The binder covers a surface of the Cyanovirin-N domain-containing protein from Mortierella sp. NVP85 made up of an exposed strand, the loop that follows it, and a helix rich in alanine and leucine. The starting design, a 63-residue minibinder, pairs its first strand with that target strand and rests its helix against the target helix.

Target sequence: MSFQLSSTDIHLVDGHILTASCEGGGGWHHATLDLNDFLGNKDGVFDVHSANFSHTAESVSIIVSQDKVTLVASLRKWDGSLNPTQHLDLSKYIVNDSGALRSVVYASPTGSAAALLGRVLRVHDPPSA

Starting binder sequence: QNSLGMVEIIKYFEKGILWLRIIFPKMTDKDRQEMKDFLDKRGYKFYFEGNNLFIRLRKKKKQ

Here is the predicted structure of the unmutated complex.
Amino acid sequence: MSFQLSSTDIHLVDGHILTASCEGGGGWHHATLDLNDFLGNKDGVFDVHSANFSHTAESVSIIVSQDKVTLVASLRKWDGSLNPTQHLDLSKYIVNDSGALRSVVYASPTGSAAALLGRVLRVHDPPSA
Amino acid sequence: QNSLGMVEIIKYFEKGILWLRIIFPKMTDKDRQEMKDFLDKRGYKFYFEGNNLFIRLRKKKKQ
Repeated sequence: MSFQLSSTDIHLVDGHILTASCEGGGGWHHATLDLNDFLGNKDGVFDVHSANFSHTAESVSIIVSQDKVTLVASLRKWDGSLNPTQHLDLSKYIVNDSGALRSVVYASPTGSAAALLGRVLRVHDPPSA
Repeated sequence: QNSLGMVEIIKYFEKGILWLRIIFPKMTDKDRQEMKDFLDKRGYKFYFEGNNLFIRLRKKKKQ
């Protein structure tokens, strides 16, 4: 859950590639996770159901502590103006899965199992254009 | 508040293929069959491992 507690040398590469040495299987593994694969910018605010946040971001950095890993960026709004420094706690959305960094999100399960799958797949595998 | 509890959804790439791993805190045989029927009707490739459901999505977008 708190990937930073089992990882070292946590940093960003090119403003969107989370990089770390992650503990797994009795050893340490070089791991990367492209935040652009699951993070976006919705009118100047981080959106965990989108992509390519760094394409409209400036001053991207991370702040690492034992309690959390915070992504920091100024995000461009739809009107072209820059929204002041925004924060996202990456430790809520990233796990160390046996030496690999992987994104995780949570679903509030209402309704049947099929209804849950319908909602999840609409978000993560949306229909083509 | 429901039979499935709060689920974790992990989206990841493995060998160029996008996967969805859904971790259920609990899952009945009825839930499992319902999900299997849902995915089969939609042509998804998937498998269960304990309370984990793995769904093969698509290759990573090239843009």

Each design is made from, and compared with, the best one so far, called the incumbent. All structures and binding effects here are computed, and only experiments could confirm them.

## Design 1: positions 6, 9 and 53

This design combines Met6 to Arg, Ile9 to Leu and Leu53 to Gln. Met6 lies against target Tyr106 and Ser108, and Leu53 against target Leu117. Ile9 pairs its backbone with target Val105 and contacts target Val105, Ala107, Val120 and His124. Predicted affinity is lower. The variant cannot be placed reliably, and the loss cannot be assigned to any one substitution.

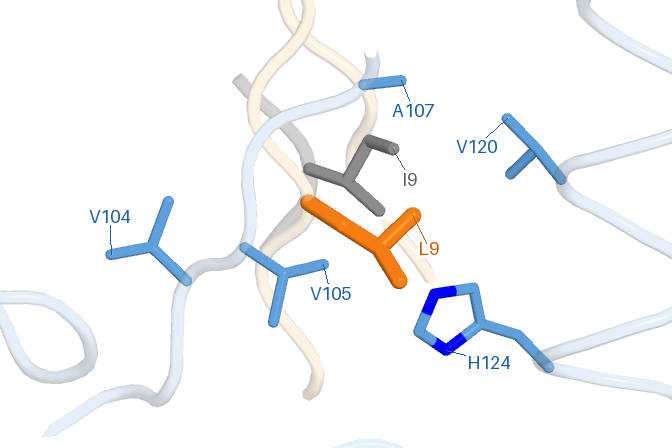
Ile9 to Leu, overlaid on the earlier pose, with the old side chain gray, the new one orange, and target Val105, Ala107, Val120 and His124 blue. In every panel, a dashed line is a polar contact in that particular model; a bond that most other predictions lack is treated as absent in the text.

## Design 2: position 58

Arg58 to His replaces a residue in the binder's fourth strand that forms a salt bridge with target Asp125. The prediction is essentially unchanged, and the incumbent stays. The pose is too uncertain to show what histidine touches.

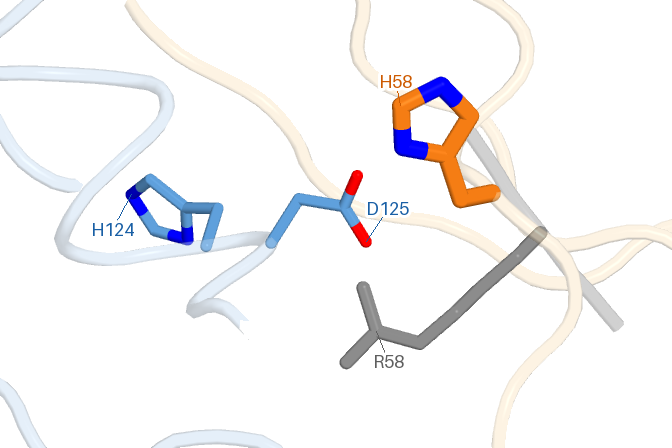
Arg58 to His beside target His124 and Asp125.

## Design 3: position 2

Asn2 to Ser shortens a loop residue that hydrogen-bonds to the backbone of target Pro109. The substitution is predicted to be harmless but is not kept. Serine only grazes the proline, suggesting that the bond contributes little.

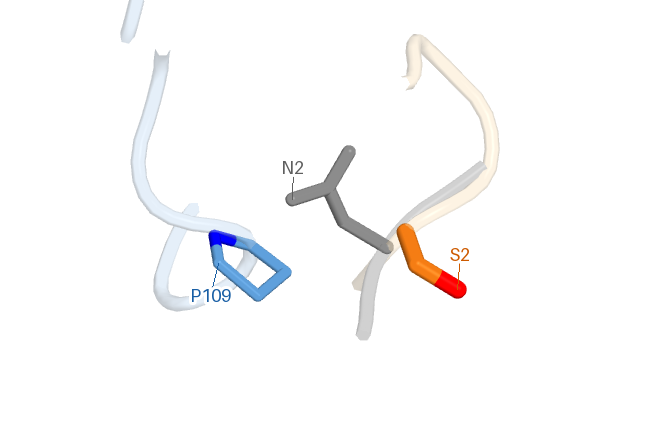
Asn2 to Ser near target Pro109, with the old binder overlaid on the new pose.

## Design 4: position 53

Leu53 to Gln, now alone, alters the fourth-strand contact with target Leu117. It comes out behind in the prediction, with no dependable pose. A polar amide probably suits this hydrophobic site poorly, which could also account for design 1.

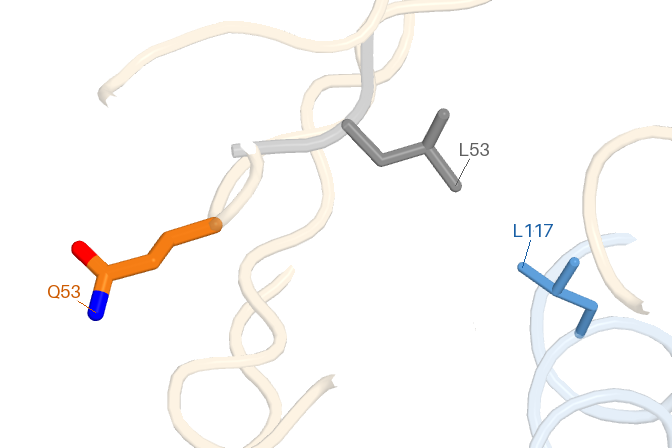
Leu53 to Gln near target Leu117, overlaid on the earlier pose.

## Design 5: position 34

Glu34 to Ala trims a helix residue that touches target Ala113 and Ala114 and hydrogen-bonds to the backbone of the former. Predicted affinity holds level, and the incumbent remains. Alanine makes no lasting contact, so glutamate appears to offer little net benefit.

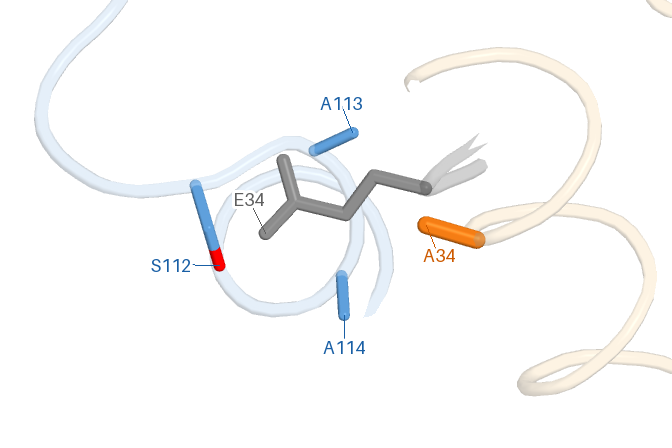
Glu34 to Ala facing target Ser112, Ala113 and Ala114.

## Design 6: position 34

Glu34 to Asp keeps the charge facing the same target alanines but shortens its reach. There is no clear predicted gain or loss, and it is not adopted. Aspartate has no stable target contact, and binder Arg58 loses its salt bridge to target Asp125 without apparent cost.

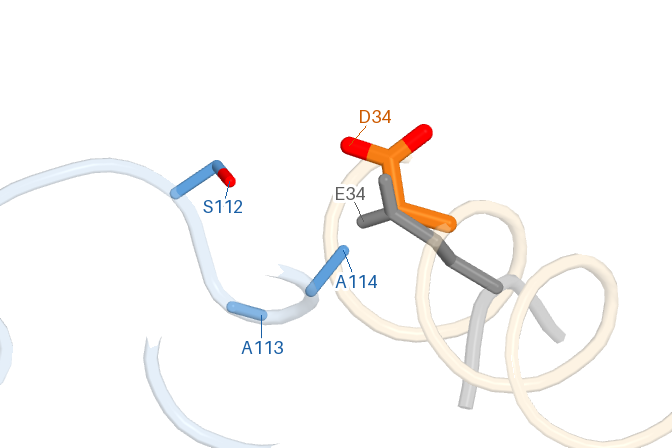
Glu34 to Asp facing target Ser112, Ala113 and Ala114.

## Design 7: position 11

Lys11 to Leu changes a first-strand residue that only brushes target Asp37, Ser103 and His124. The result is a predicted gain, and this design becomes the incumbent. Leu11 sits against target Asp37 and His124 and forms a backbone hydrogen bond with target Ser103. Binder Leu20 shifts from target His124 to Val120, while binder Ile9 loses its packing with that histidine and Glu34 with target Ala113. A nonpolar side chain may settle here more readily than lysine, letting the strand pairing extend.

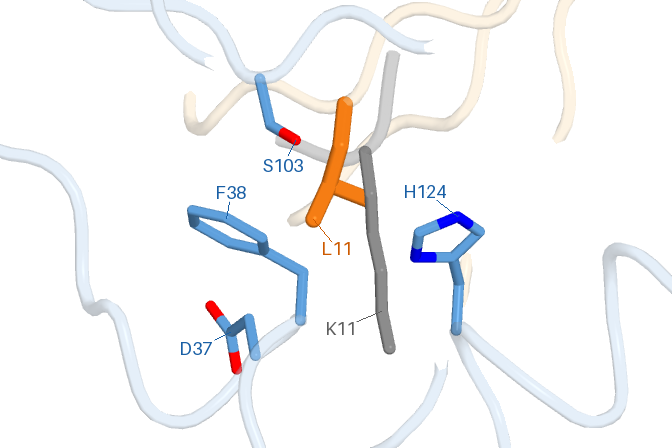
Lys11 to Leu among target Asp37, Phe38, Ser103 and His124.

## Design 8: positions 6, 8 and 61

Met6 to Pro, Glu8 to Leu and Lys61 to Glu are made together. Met6 touches target Tyr106, Glu8 lies across target Val104 and Tyr106, and Lys61, in a loop, has no persistent partner. Predicted affinity is higher, and all three are carried forward.

Leu8 covers the same residues as glutamate, Pro6 skims target Ala107 through Pro109, and Glu61 stays free. Binder Arg58 gains a salt bridge to target Asp37 and a hydrogen bond to the backbone of target His124. Binder Arg21 now approaches target Arg102, and binder Ile9 leaves target Val120. Leucine plausibly suits a valine and tyrosine surface better than a carboxylate does, but its contribution is not isolated.

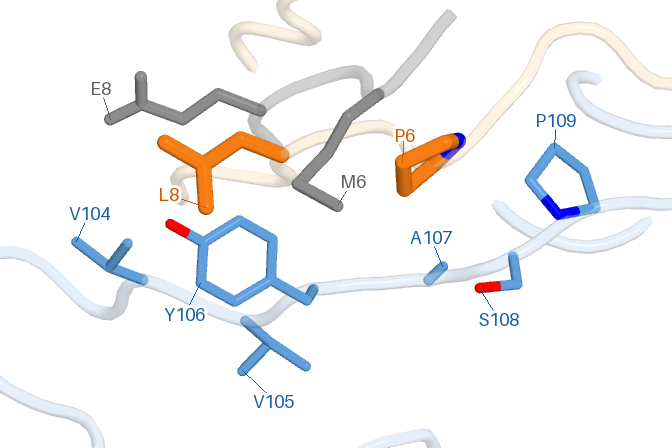
Glu8 to Leu and Met6 to Pro along target Val104 through Pro109.

## Design 9: position 7

Val7 to Ile enlarges a first-strand residue that pairs its backbone with target Ala107 and nestles among target Ala107, Pro109 and Leu116. The substitution is predicted to be harmful and is dropped. Isoleucine keeps the same contacts, so they do not explain the loss, though the site may be too tight for it.

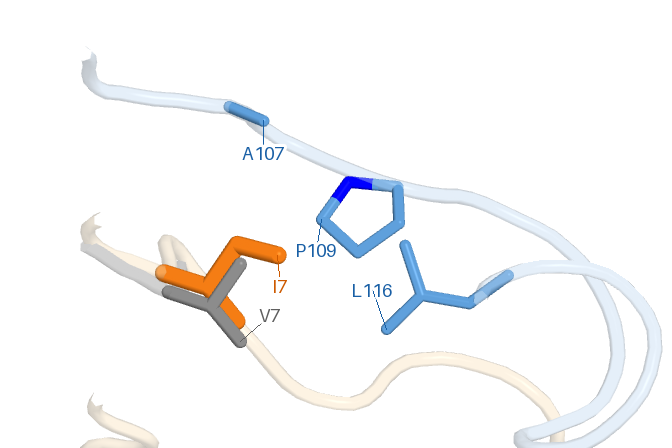
Val7 to Ile among target Ala107, Pro109 and Leu116.

## Design 10: position 21

Arg21 to Gln neutralizes a second-strand residue that originally bridges to target Asp97 but, in the incumbent, lies close to target Arg102. The design comes out ahead in the prediction and takes over. Glutamine makes only glancing contact with that arginine, so relief of charge repulsion is a likely reason. Elsewhere, binder Ile9 regains target Val120, binder Leu11 trades target Asp37 for target Phe38, and binder Gln63 reaches target Leu33.

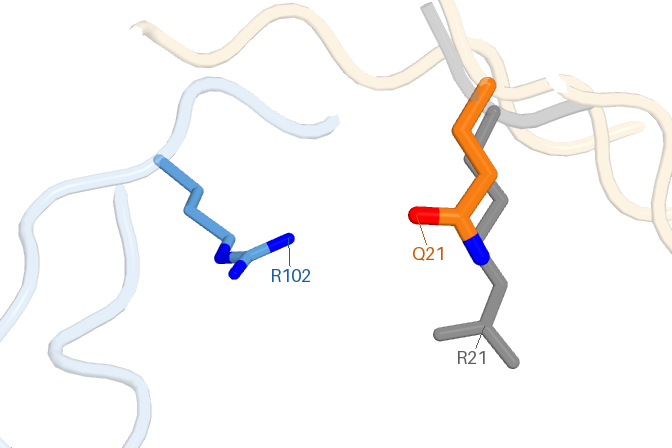
Arg21 to Gln beside target Arg102.

## Design 11: position 58

Arg58 to Leu puts a hydrophobic residue in place of the salt-bridge partner of target Asp125. The predicted loss is large, so arginine stays. Leu58 finds no stable contact. Binder Leu57 meets the aspartate, but binder Ile9 and Gln63 lose packing. The missing charge pair probably matters in this incumbent, although designs 2 and 6 show more tolerance in the starting binder.

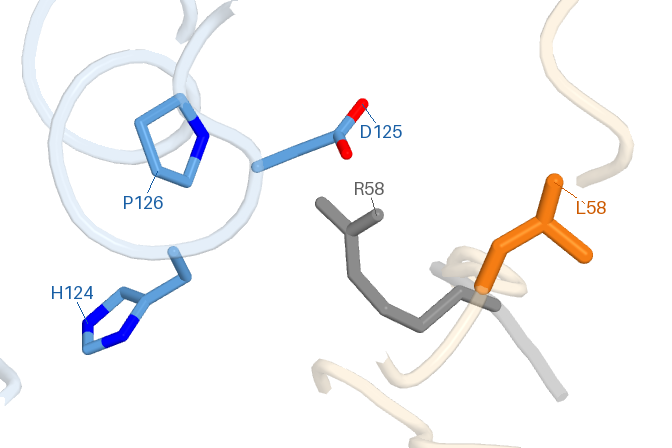
Arg58 to Leu near target His124, Asp125 and Pro126.

## Design 12: position 21

Gln21 to Glu introduces a negative charge where glutamine lightly touches target Arg102. Predicted affinity is lower, and glutamine is retained. Glu21 does form a salt bridge with the arginine, while binder Gln63 loses target Leu33 and Asp34. The bridge may not repay those lost contacts or the cost of stripping water from the charges.

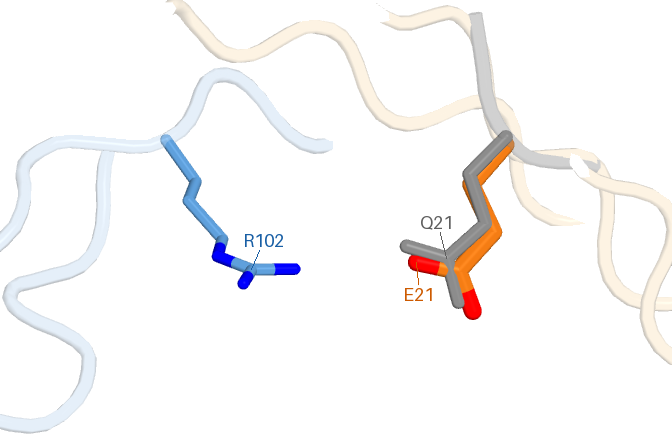
Gln21 to Glu beside target Arg102.

## Design 13: position 7

Val7 to Met lengthens the side chain that sits among target Ala107, Pro109 and Leu116. It falls far behind in the prediction and is discarded. No reliable pose emerges, but the result, like that for isoleucine, suggests limited room.

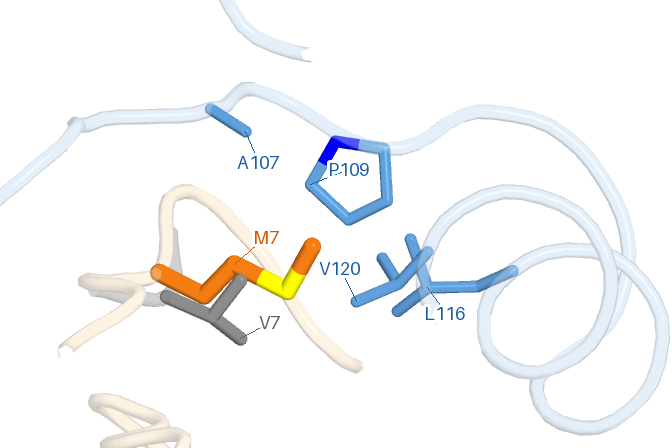
Val7 to Met with target Ala107, Pro109, Leu116 and Val120.

## Design 14: position 58

Arg58 to Gly removes the side chain that bridges to target Asp125. Predicted affinity is much lower, and the incumbent stands. Glycine has no steady partner, and binder Leu18, Lys60 and Gln63 lose contacts with target Asp37, Asp34 and Leu33, respectively. Together with the leucine result, this suggests that arginine now secures this end of the interface.

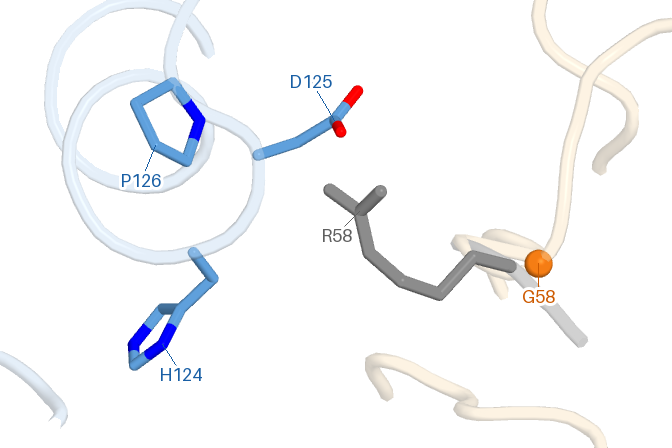
Arg58 to Gly near target His124, Asp125 and Pro126.

## Design 15: position 53

Leu53 to Val shortens a residue that now only just reaches target Leu117. A predicted loss follows, and leucine is kept. Valine has no lasting target contact, and binder Glu34 and Gln63 lose packing, although binder Asp31 meets target Ala113. Since glutamine also falls behind, the position seems to need both length and hydrophobicity, perhaps partly to support the binder's own core.

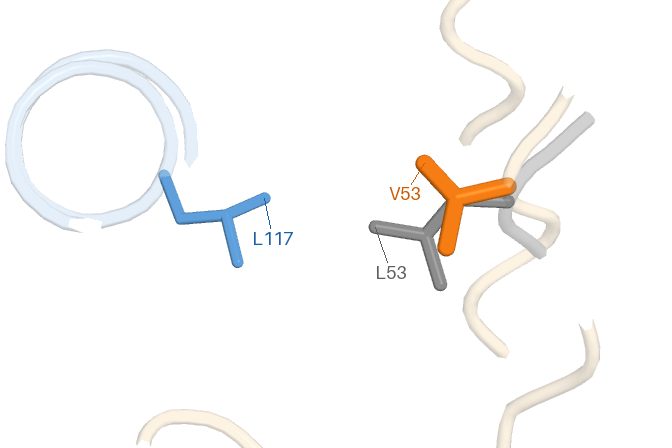
Leu53 to Val near target Leu117.

## Design 16: position 34

Glu34 to Gln removes the charge from a residue resting on target Ala114. The substitution is predicted to be helpful and joins the incumbent. Gln34 keeps that contact and hydrogen-bonds to the backbone of target Ala113. Because alanine and aspartate made no difference earlier, the benefit may come from combining full reach with a neutral amide.

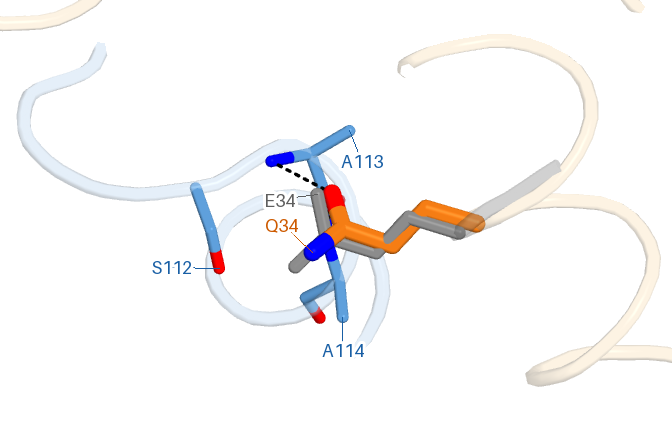
Glu34 to Gln facing target Ser112, Ala113 and Ala114.

## Design 17: position 7

Val7 to Ile is made in the updated incumbent, where valine still contacts target Ala107, Pro109 and Leu116. This time the predicted loss is large, and valine remains. Packing partners and backbone pairing are again unchanged, so crowding is only an inference.

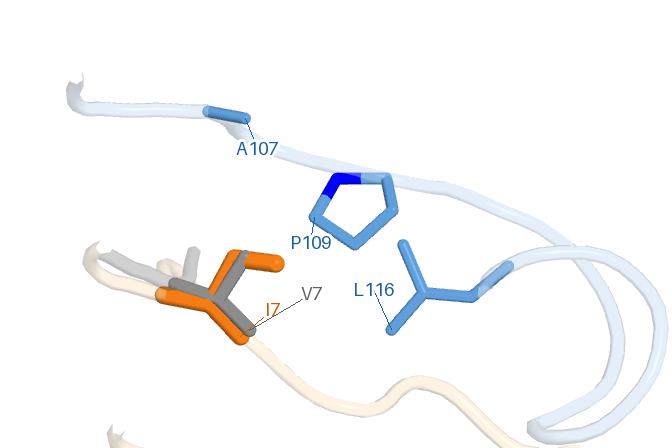
Val7 to Ile among target Ala107, Pro109 and Leu116.

## What the predictions favor

Design 16 is the best overall, far ahead of the start in the prediction and with a confidently modelled interface. It carries Met6 to Pro, Glu8 to Leu, Lys11 to Leu, Arg21 to Gln, Glu34 to Gln and Lys61 to Glu.

Final binder sequence: QNSLGPVLIILYFEKGILWLQIIFPKMTDKDRQQMKDFLDKRGYKFYFEGNNLFIRLRKKEKQ

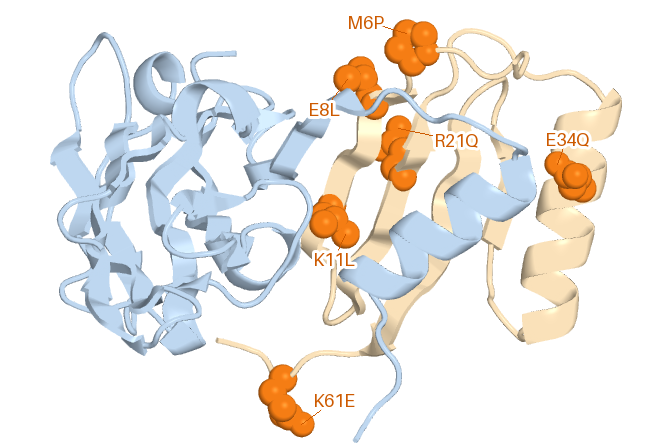
The final complex, with the target pale blue, the binder pale orange, and side chains that differ from the start as orange spheres.

The predictions favor a hydrophobic binder strand in which Val7, Ile9 and Leu11 pair with the backbone of target Ala107, Val105 and Ser103, while binder Leu8 covers target Val104 and Tyr106. Binder Met35, Phe38, Leu39 and Tyr44, never varied here, cover the target helix around Leu117 and Leu121. Leucine is preferred at binder position 53, neutral glutamine at 21 and 34, and arginine at 58, facing target Asp37 and Asp125.

The predictions argue against enlarging binder Val7, making Leu53 shorter or polar, placing either charge at position 21 beside target Arg102, and replacing binder Arg58 with a residue that has no polar side chain.